The target is a PqqD family protein from Alphaproteobacteria.

Target sequence: MTAPSFAPDTRLTQTVGVVAAEMDGETVMMDIDKGVYFAITGTGSQIWAAMDSPATLEEIVAELRREFDTSDVEDLERTVAEFVDKLLSNGLVTAAN

Starting binder: QNIFFSKEERLKIIEILYNKGLKMIKSEGLSEEKLKKLEKLMKNPFAGFIMLMMNFKPKKKKKKKQ

Computed backbone of the complex, before any changes:
Amino acid sequence: MTAPSFAPDTRLTQTVGVVAAEMDGETVMMDIDKGVYFAITGTGSQIWAAMDSPATLEEIVAELRREFDTSDVEDLERTVAEFVDKLLSNGLVTAAN
Amino acid sequence: QNIFFSKEERLKIIEILYNKGLKMIKSEGLSEEKLKKLEKLMKNPFAGFIMLMMNFKPKKKKKKKQ
């Protein structure tokens, strides 16, 4: 596994040109500029929502530890970072340092 | 996978996204180019979604008993 494409102190926020709708605990989004739809399911919706305001990986992980039972996740920070990296690579979040 | 929406749910989602997209475009100065992009998205609402998934165990909820 390679390191994520962002530093731990990078502030991450939802991309301005992406709009989202939630239904039945899932989030459907579209990027108007790119012309693409996305769907986020499960706990991933909470990770996306945590970046409604700029947040660091540490802050996102802390929120998840408060909201979910993560006791059996071997490396929560890495697991969350990999998901956030997918959001970054798809243009759903951006770095706002 | 629990993201298979019914036809009615898909239409409702598309309506919500359209309304939000239109509001955003209006707040940016009502760009004709962005309007065309939005209309193109609405033309193909059943194009595939890029799927992103992650799940953690929920915390147990206290059951009320009284």
């Amino acid at each position: 596994m390679t390191a994520p494409s962002f530093a731990p102190d990078t502030r991450l926020t939802q991309t301005v040109g992406v709009v989202a709708a939630e239904m039945d605990g899932e989030t459907v989004m579209m990027d108007i500029d790119k012309g693409v739809y996305f769907a986020i399911t499960g706990t991933g919706s909470q990770i996306w929502a945590a970046m409604d305001s700029p947040a660091t990986l540490e802050e996102i992980v802390a929120e998840l530890r408060r909201e979910f039972d993560t006791s059996d996740v071997e490396d929560l920070e890495r697991t969350v970072a990999e998901f956030v990296d997918k959001l970054l690579s798809n243009g759903l979040v951006t770095a706002a340092n | 996978q629990n993201i298979f929406f019914s036809k009615e749910e898909r239409l409702k989602i598309i309506e919500i996204l359209y309304n939000k997209g239109l509001k955003m475009i209006k707040s940016e100065g009502l760009s004709e180019e962005k309007l065309k992009k939005l209309e193109k998205l609405m033309k193909n609402p059943f194009a595939g979604f890029i799927m992103l998934m992650m799940n953690f165990k929920p915390k147990k909820k206290k059951k009320k008993k009284q």

All structures and binding effects described here were computed, not measured in a laboratory.

## Step 1

With N2→Y + K20→W + K57→R, binding was likely to be far poorer, and the binder could not be placed reliably. In the starting design, helical K20 had hydrogen-bonded to the backbone of target A20, loop residue K57 had formed a salt bridge with target D72, and N2 had no lasting partner. Tryptophan could hardly replace that slender lysine, but no single swap could be blamed.

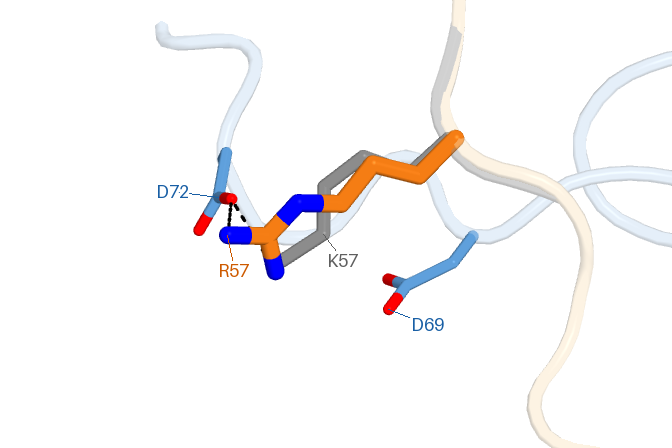
K57→R near target D69 and D72, with the old side chain gray, the new one orange and target residues blue. In every panel, a dashed line is a polar contact in that particular model; the text counts only contacts that most of the models share.

## Step 2

Carrying I13→G + G21→F + M51→I, the binder was probably weaker than the starting design. In the first helix, F21 settled against target V19, M30 and I32, but G13 gave up most of isoleucine's contact with target M23 and V28. On the strand, I51 only grazed target A39. The lost nonpolar surface may have outweighed the new ring.

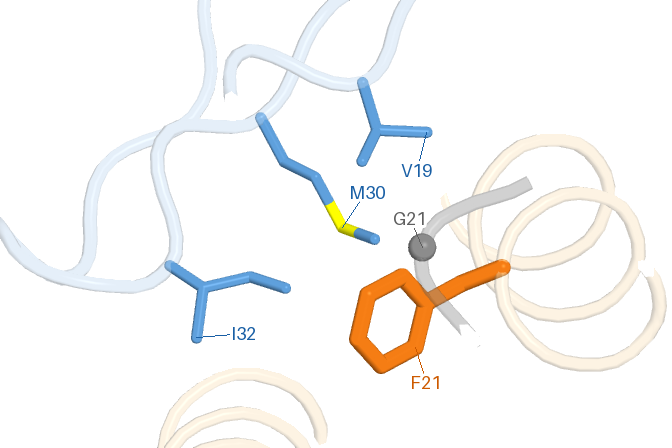
G21→F beside target V19, M30 and I32.

## Step 3

The predicted effect of F5→Y + I50→K + L52→V was neutral. Loop residue Y5 left target M23 but hydrogen-bonded to E26. On the strand, K50 kept its backbone pairing with target Y37 and A39 and reached N90, while the shorter V52 held target F83 but lost I40 and T41. New polar contacts perhaps offset the losses.

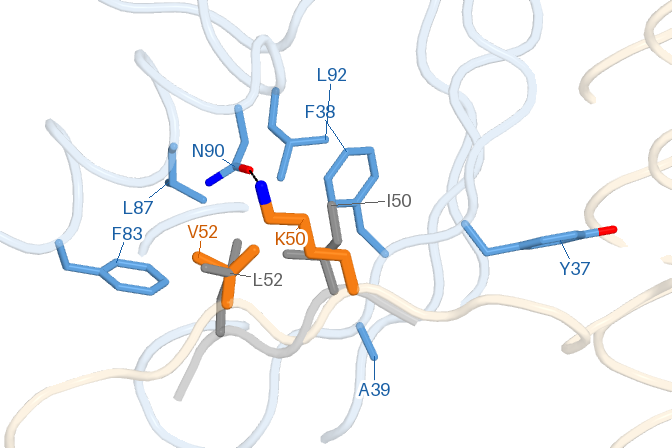
L52→V and I50→K near target Y37, F38, A39, F83 and N90.

## Step 4

The N2→S + E9→K + M54→L variant showed improved predicted binding and became the best design so far. Helical E9 had sat close to the like charge of target D24, and lysine turned that into a salt bridge, the most plausible source of the gain. L54 kept the backbone bonds to target T43 and G44 and the contact with F83, though it lost I47 and T79. S2 found no regular partner.

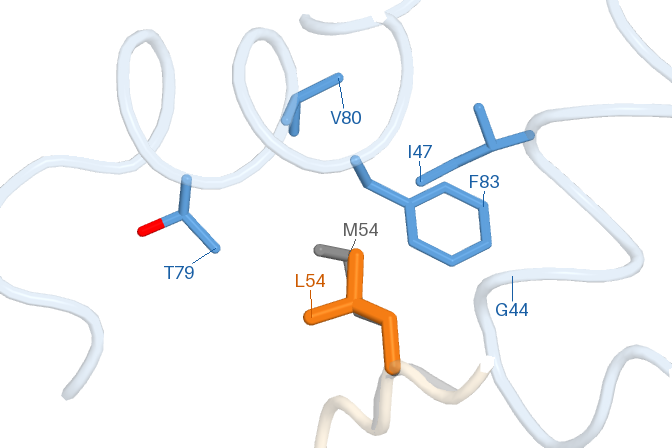
M54→L among target G44, I47, T79, V80 and F83.

## Step 5

Predicted affinity after L17→I + F49→Q was about unchanged, so neither swap was kept. I17 lost target A20, A21 and Y37 but stayed on V19, V28 and M30 and added M29. Loop residue Q49 lay against target Y37 and A39 as phenylalanine had, suggesting that a ring was unnecessary there.

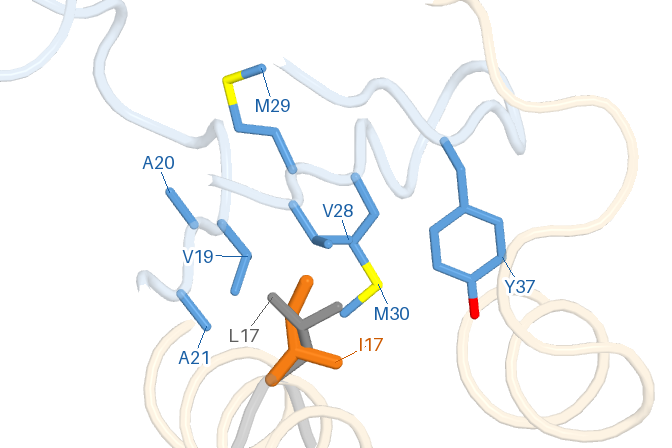
L17→I against target V19, V28, M29 and M30.

## Step 6

With L17→R + P45→L + L52→F, binding was expected to be much poorer, and no trustworthy complex emerged. L17 had nestled among target V19, A21, V28 and M30, a greasy patch where burying arginine's charge should be costly. Still, replacing the loop proline near target Y37, or enlarging residue 52 beside target I40 and F83, could also have contributed.

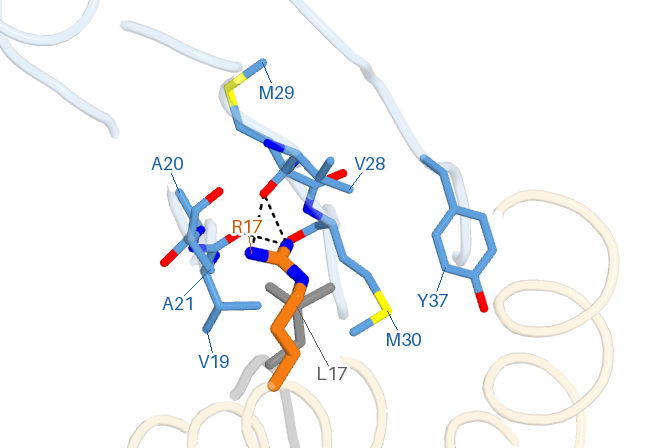
L17→R with target V19, A21, V28, M30 and Y37.

## Step 7

Carrying L52→F + K57→E, the binder was probably comparable to the best design so far, which stayed in place. F52 additionally reached target F38, K86, L87, N90 and L92, but binder L54 lost its backbone bonds to target T43 and G44. E57 left target D69 and D72 to hydrogen-bond with T43. Since F52 was tolerated here, the other two swaps became the likelier culprits in step 6.

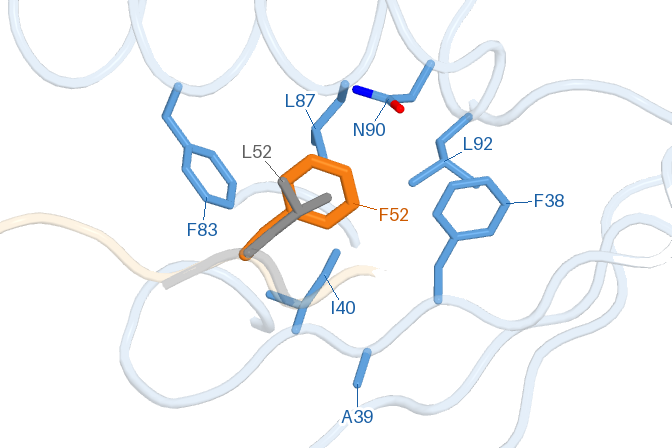
L52→F among target F38, I40, F83, L87, N90 and L92.

## Step 8

The computed effect of K23→E + F49→M was favorable, and both swaps were carried forward. M49 kept target Y37 and A39 and added F38, while binder F46 came to rest against Y37. Flexible methionine may have let this loop seat better. Helical residue 23 stayed clear of the target, so any contribution from it was presumably indirect.

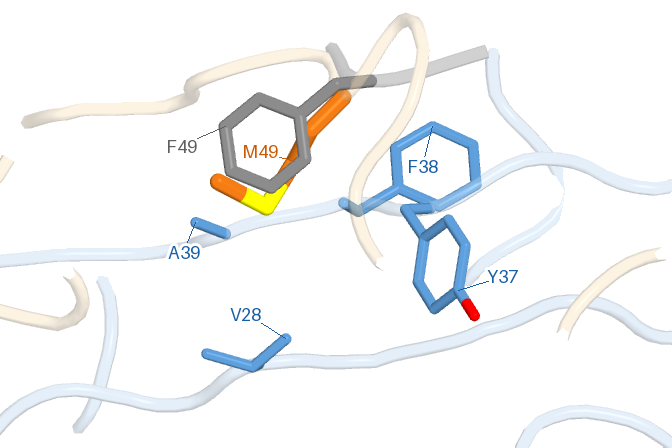
F49→M beside target V28, Y37, F38 and A39.

## Step 9

The K12→P + M42→H + M53→F variant showed reduced predicted binding. P12 nearly lost target M23, and proline tends to disrupt a helix. In the second helix, H42 gave up target M30, while binder F46 slipped off target V28 and Y37. The firmer contact of strand residue F53 with target T41 apparently did not compensate.

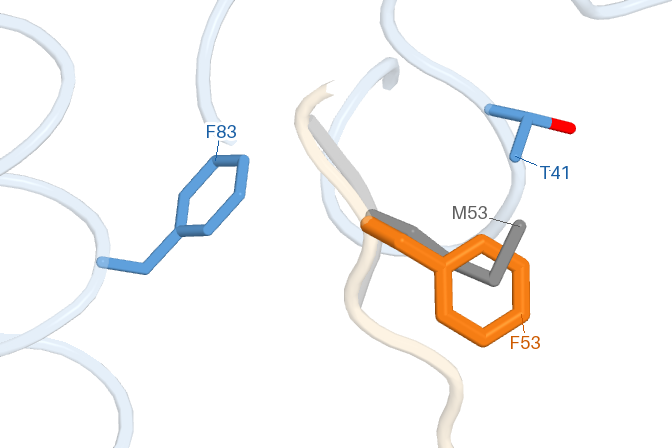
M53→F near target T41 and F83.

## Step 10

Modelled affinity fell after L17→F + L38→E + M42→L. F17 retained leucine's partners and added target M29, but the second helix loosened its hold on target M30: E38 shifted to target I32, and L42 only brushed M30. Uncovering that methionine and bringing a carboxylate to a nonpolar surface could both have hurt.

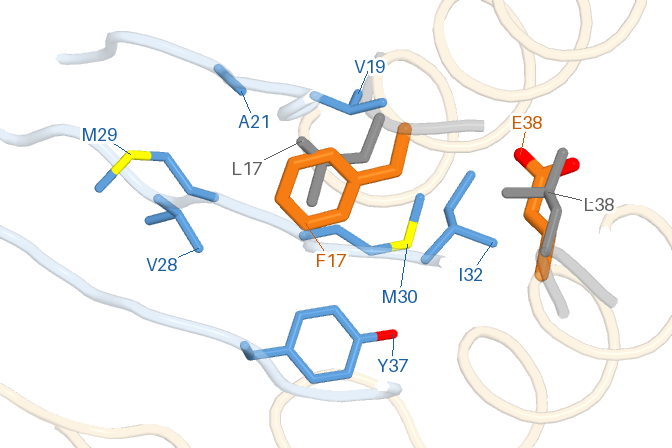
L17→F and L38→E near target V19, V28, M29, M30 and I32.

## Step 11

With Q1→S + F5→L + A47→R, binding was likely to be better, and this became the best design so far. The swapped residues' own contacts did not explain it: positions 1 and 5 remained unengaged, and R47 skimmed target Y37 as alanine had. Elsewhere, binder I3 gained target M23 and I13 gained A21, while L17 lost Y37, hinting at a subtle resettling.

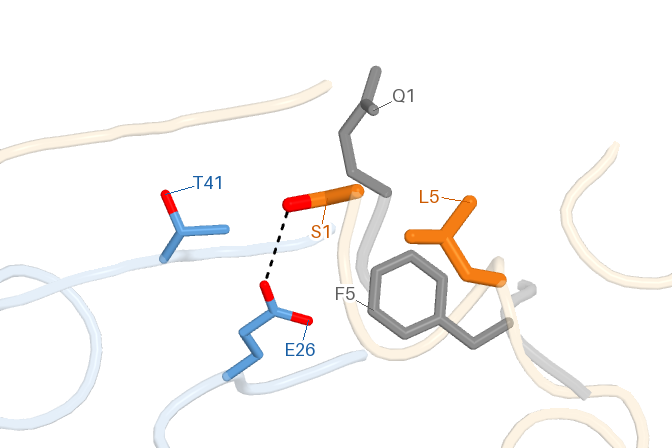
Q1→S and F5→L with target E26 and T41.

## Step 12

Carrying F4→Y + L52→A, the binder was probably weaker than the best design so far. Y4 left target V28, and neighboring I3 left target M23. A52 kept the strand's backbone bonds and touched target F83 and K86, but lost I40. Valine had also lost I40 without a net penalty, so either alanine was too small or the loosened N-terminal loop mattered more.

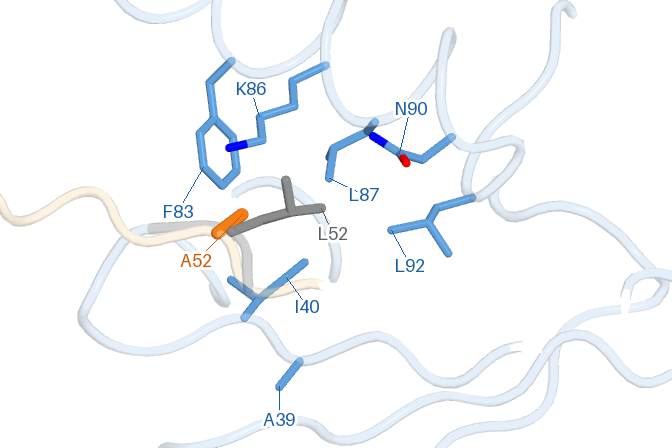
L52→A near target A39, I40, F83 and K86.

## Step 13

The predicted effect of M24→L + M53→I + K57→P was neutral, and the swaps were not retained. Helical L24 kept target G17 and V19 but lost I32, and residue 53 remained peripheral. P57 preserved a backbone bond to target D69 without the salt bridge to D72. As in step 7, that charge pair looked dispensable.

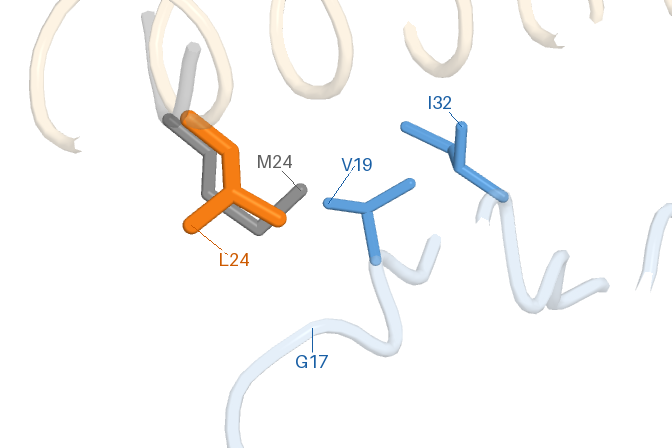
M24→L beside target G17, V19 and I32.

## Step 14

The M24→A + M42→F variant showed reduced binding in the model. Binder A24 fell short of target G17 and I32 and scarcely reached V19, whereas F42 still covered target M30. Binder S2 and I3 also lost hydrogen bonds to target E26. The shortened side chain was a natural suspect, though every variant replacing M42 had fared worse too.

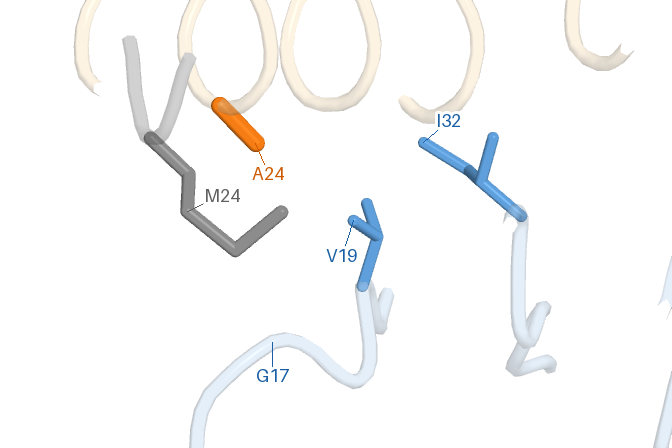
M24→A with target G17, V19 and I32.

## Step 15

Predicted affinity dropped sharply after I3→L + L41→F + L54→R. L3 lost target M23 and its backbone bond to E26. Helical F41 kept leucine's contacts and added target V36, and R54 kept its backbone bonds. The contacts alone hardly explained so large a fall, but arginine beside target F83 may have been costly to desolvate, and the new ring may have crowded its site.

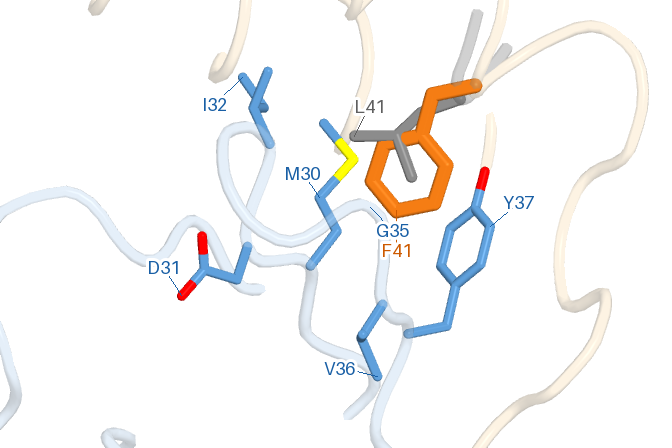
L41→F against target M30, I32, G35, V36 and Y37.

## Step 16

With I25→G + K59→I, binding was likely to be poorer. G25 lost target I32 and probably made the first helix less stable. Loop residue I59 stayed against target E67 and F68 but lost D69 and lysine's hydrogen bonds to the backbone of R65 and R66. At that helix end, an amino group suits the exposed carbonyls in a way isoleucine cannot.

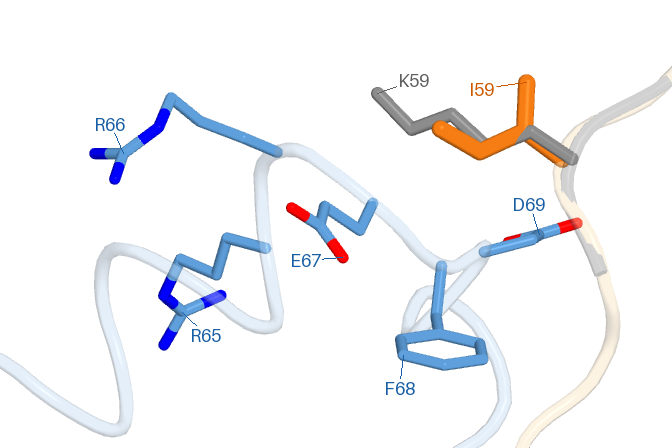
K59→I near target R65, R66, E67, F68 and D69.

## The final design

The best design overall came from step 11 and was predicted to bind far better than the start, with a confidently modelled interface. It carried Q1→S + N2→S + F5→L + E9→K + K23→E + A47→R + F49→M + M54→L.

Final binder: SSIFLSKEKRLKIIEILYNKGLEMIKSEGLSEEKLKKLEKLMKNPFRGMIMLMLNFKPKKKKKKKQ

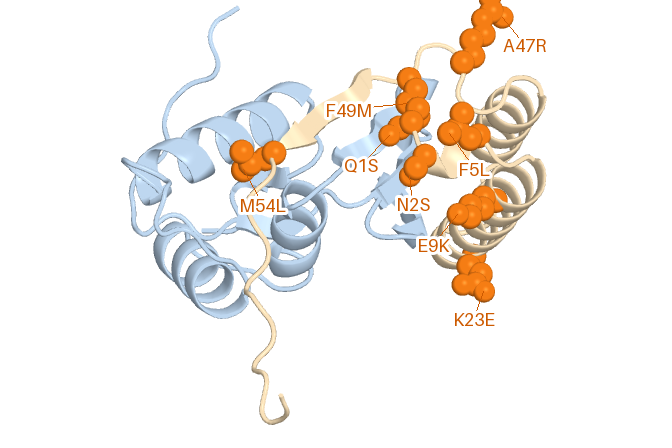
The final complex, with the target pale blue, the binder pale orange and side chains that differ from the start as orange spheres.

## What this target wants

The predictions favored nonpolar cover for target V19, A21, M23, V28, M30, I32 and Y37, supplied mainly by binder I13, L17, M24, I25, L38, L41 and M42. Loop residues I3, F4 and F46 extended that cover, and methionine suited position 49.

They also favored a binder strand pairing through I50, L52 and L54 with the target backbone from Y37 to G44. Position 52 accepted valine, leucine or phenylalanine beside target F83, and leucine suited 54. Binder F56, never varied, lay among target L64, F68, V73, L76 and V80.

At the edges, the best design used lysine at 9 to pair with target D24, and at 20 and 59 to bond with the target backbone. The lysine at 57 seemed optional.

Because swaps always came in groups, the warnings are inferences. The predictions argued against charged residues at 17, 38 and 54, glycine or proline at contact positions in the first helix, alanine at 24 or 52, and replacing M42.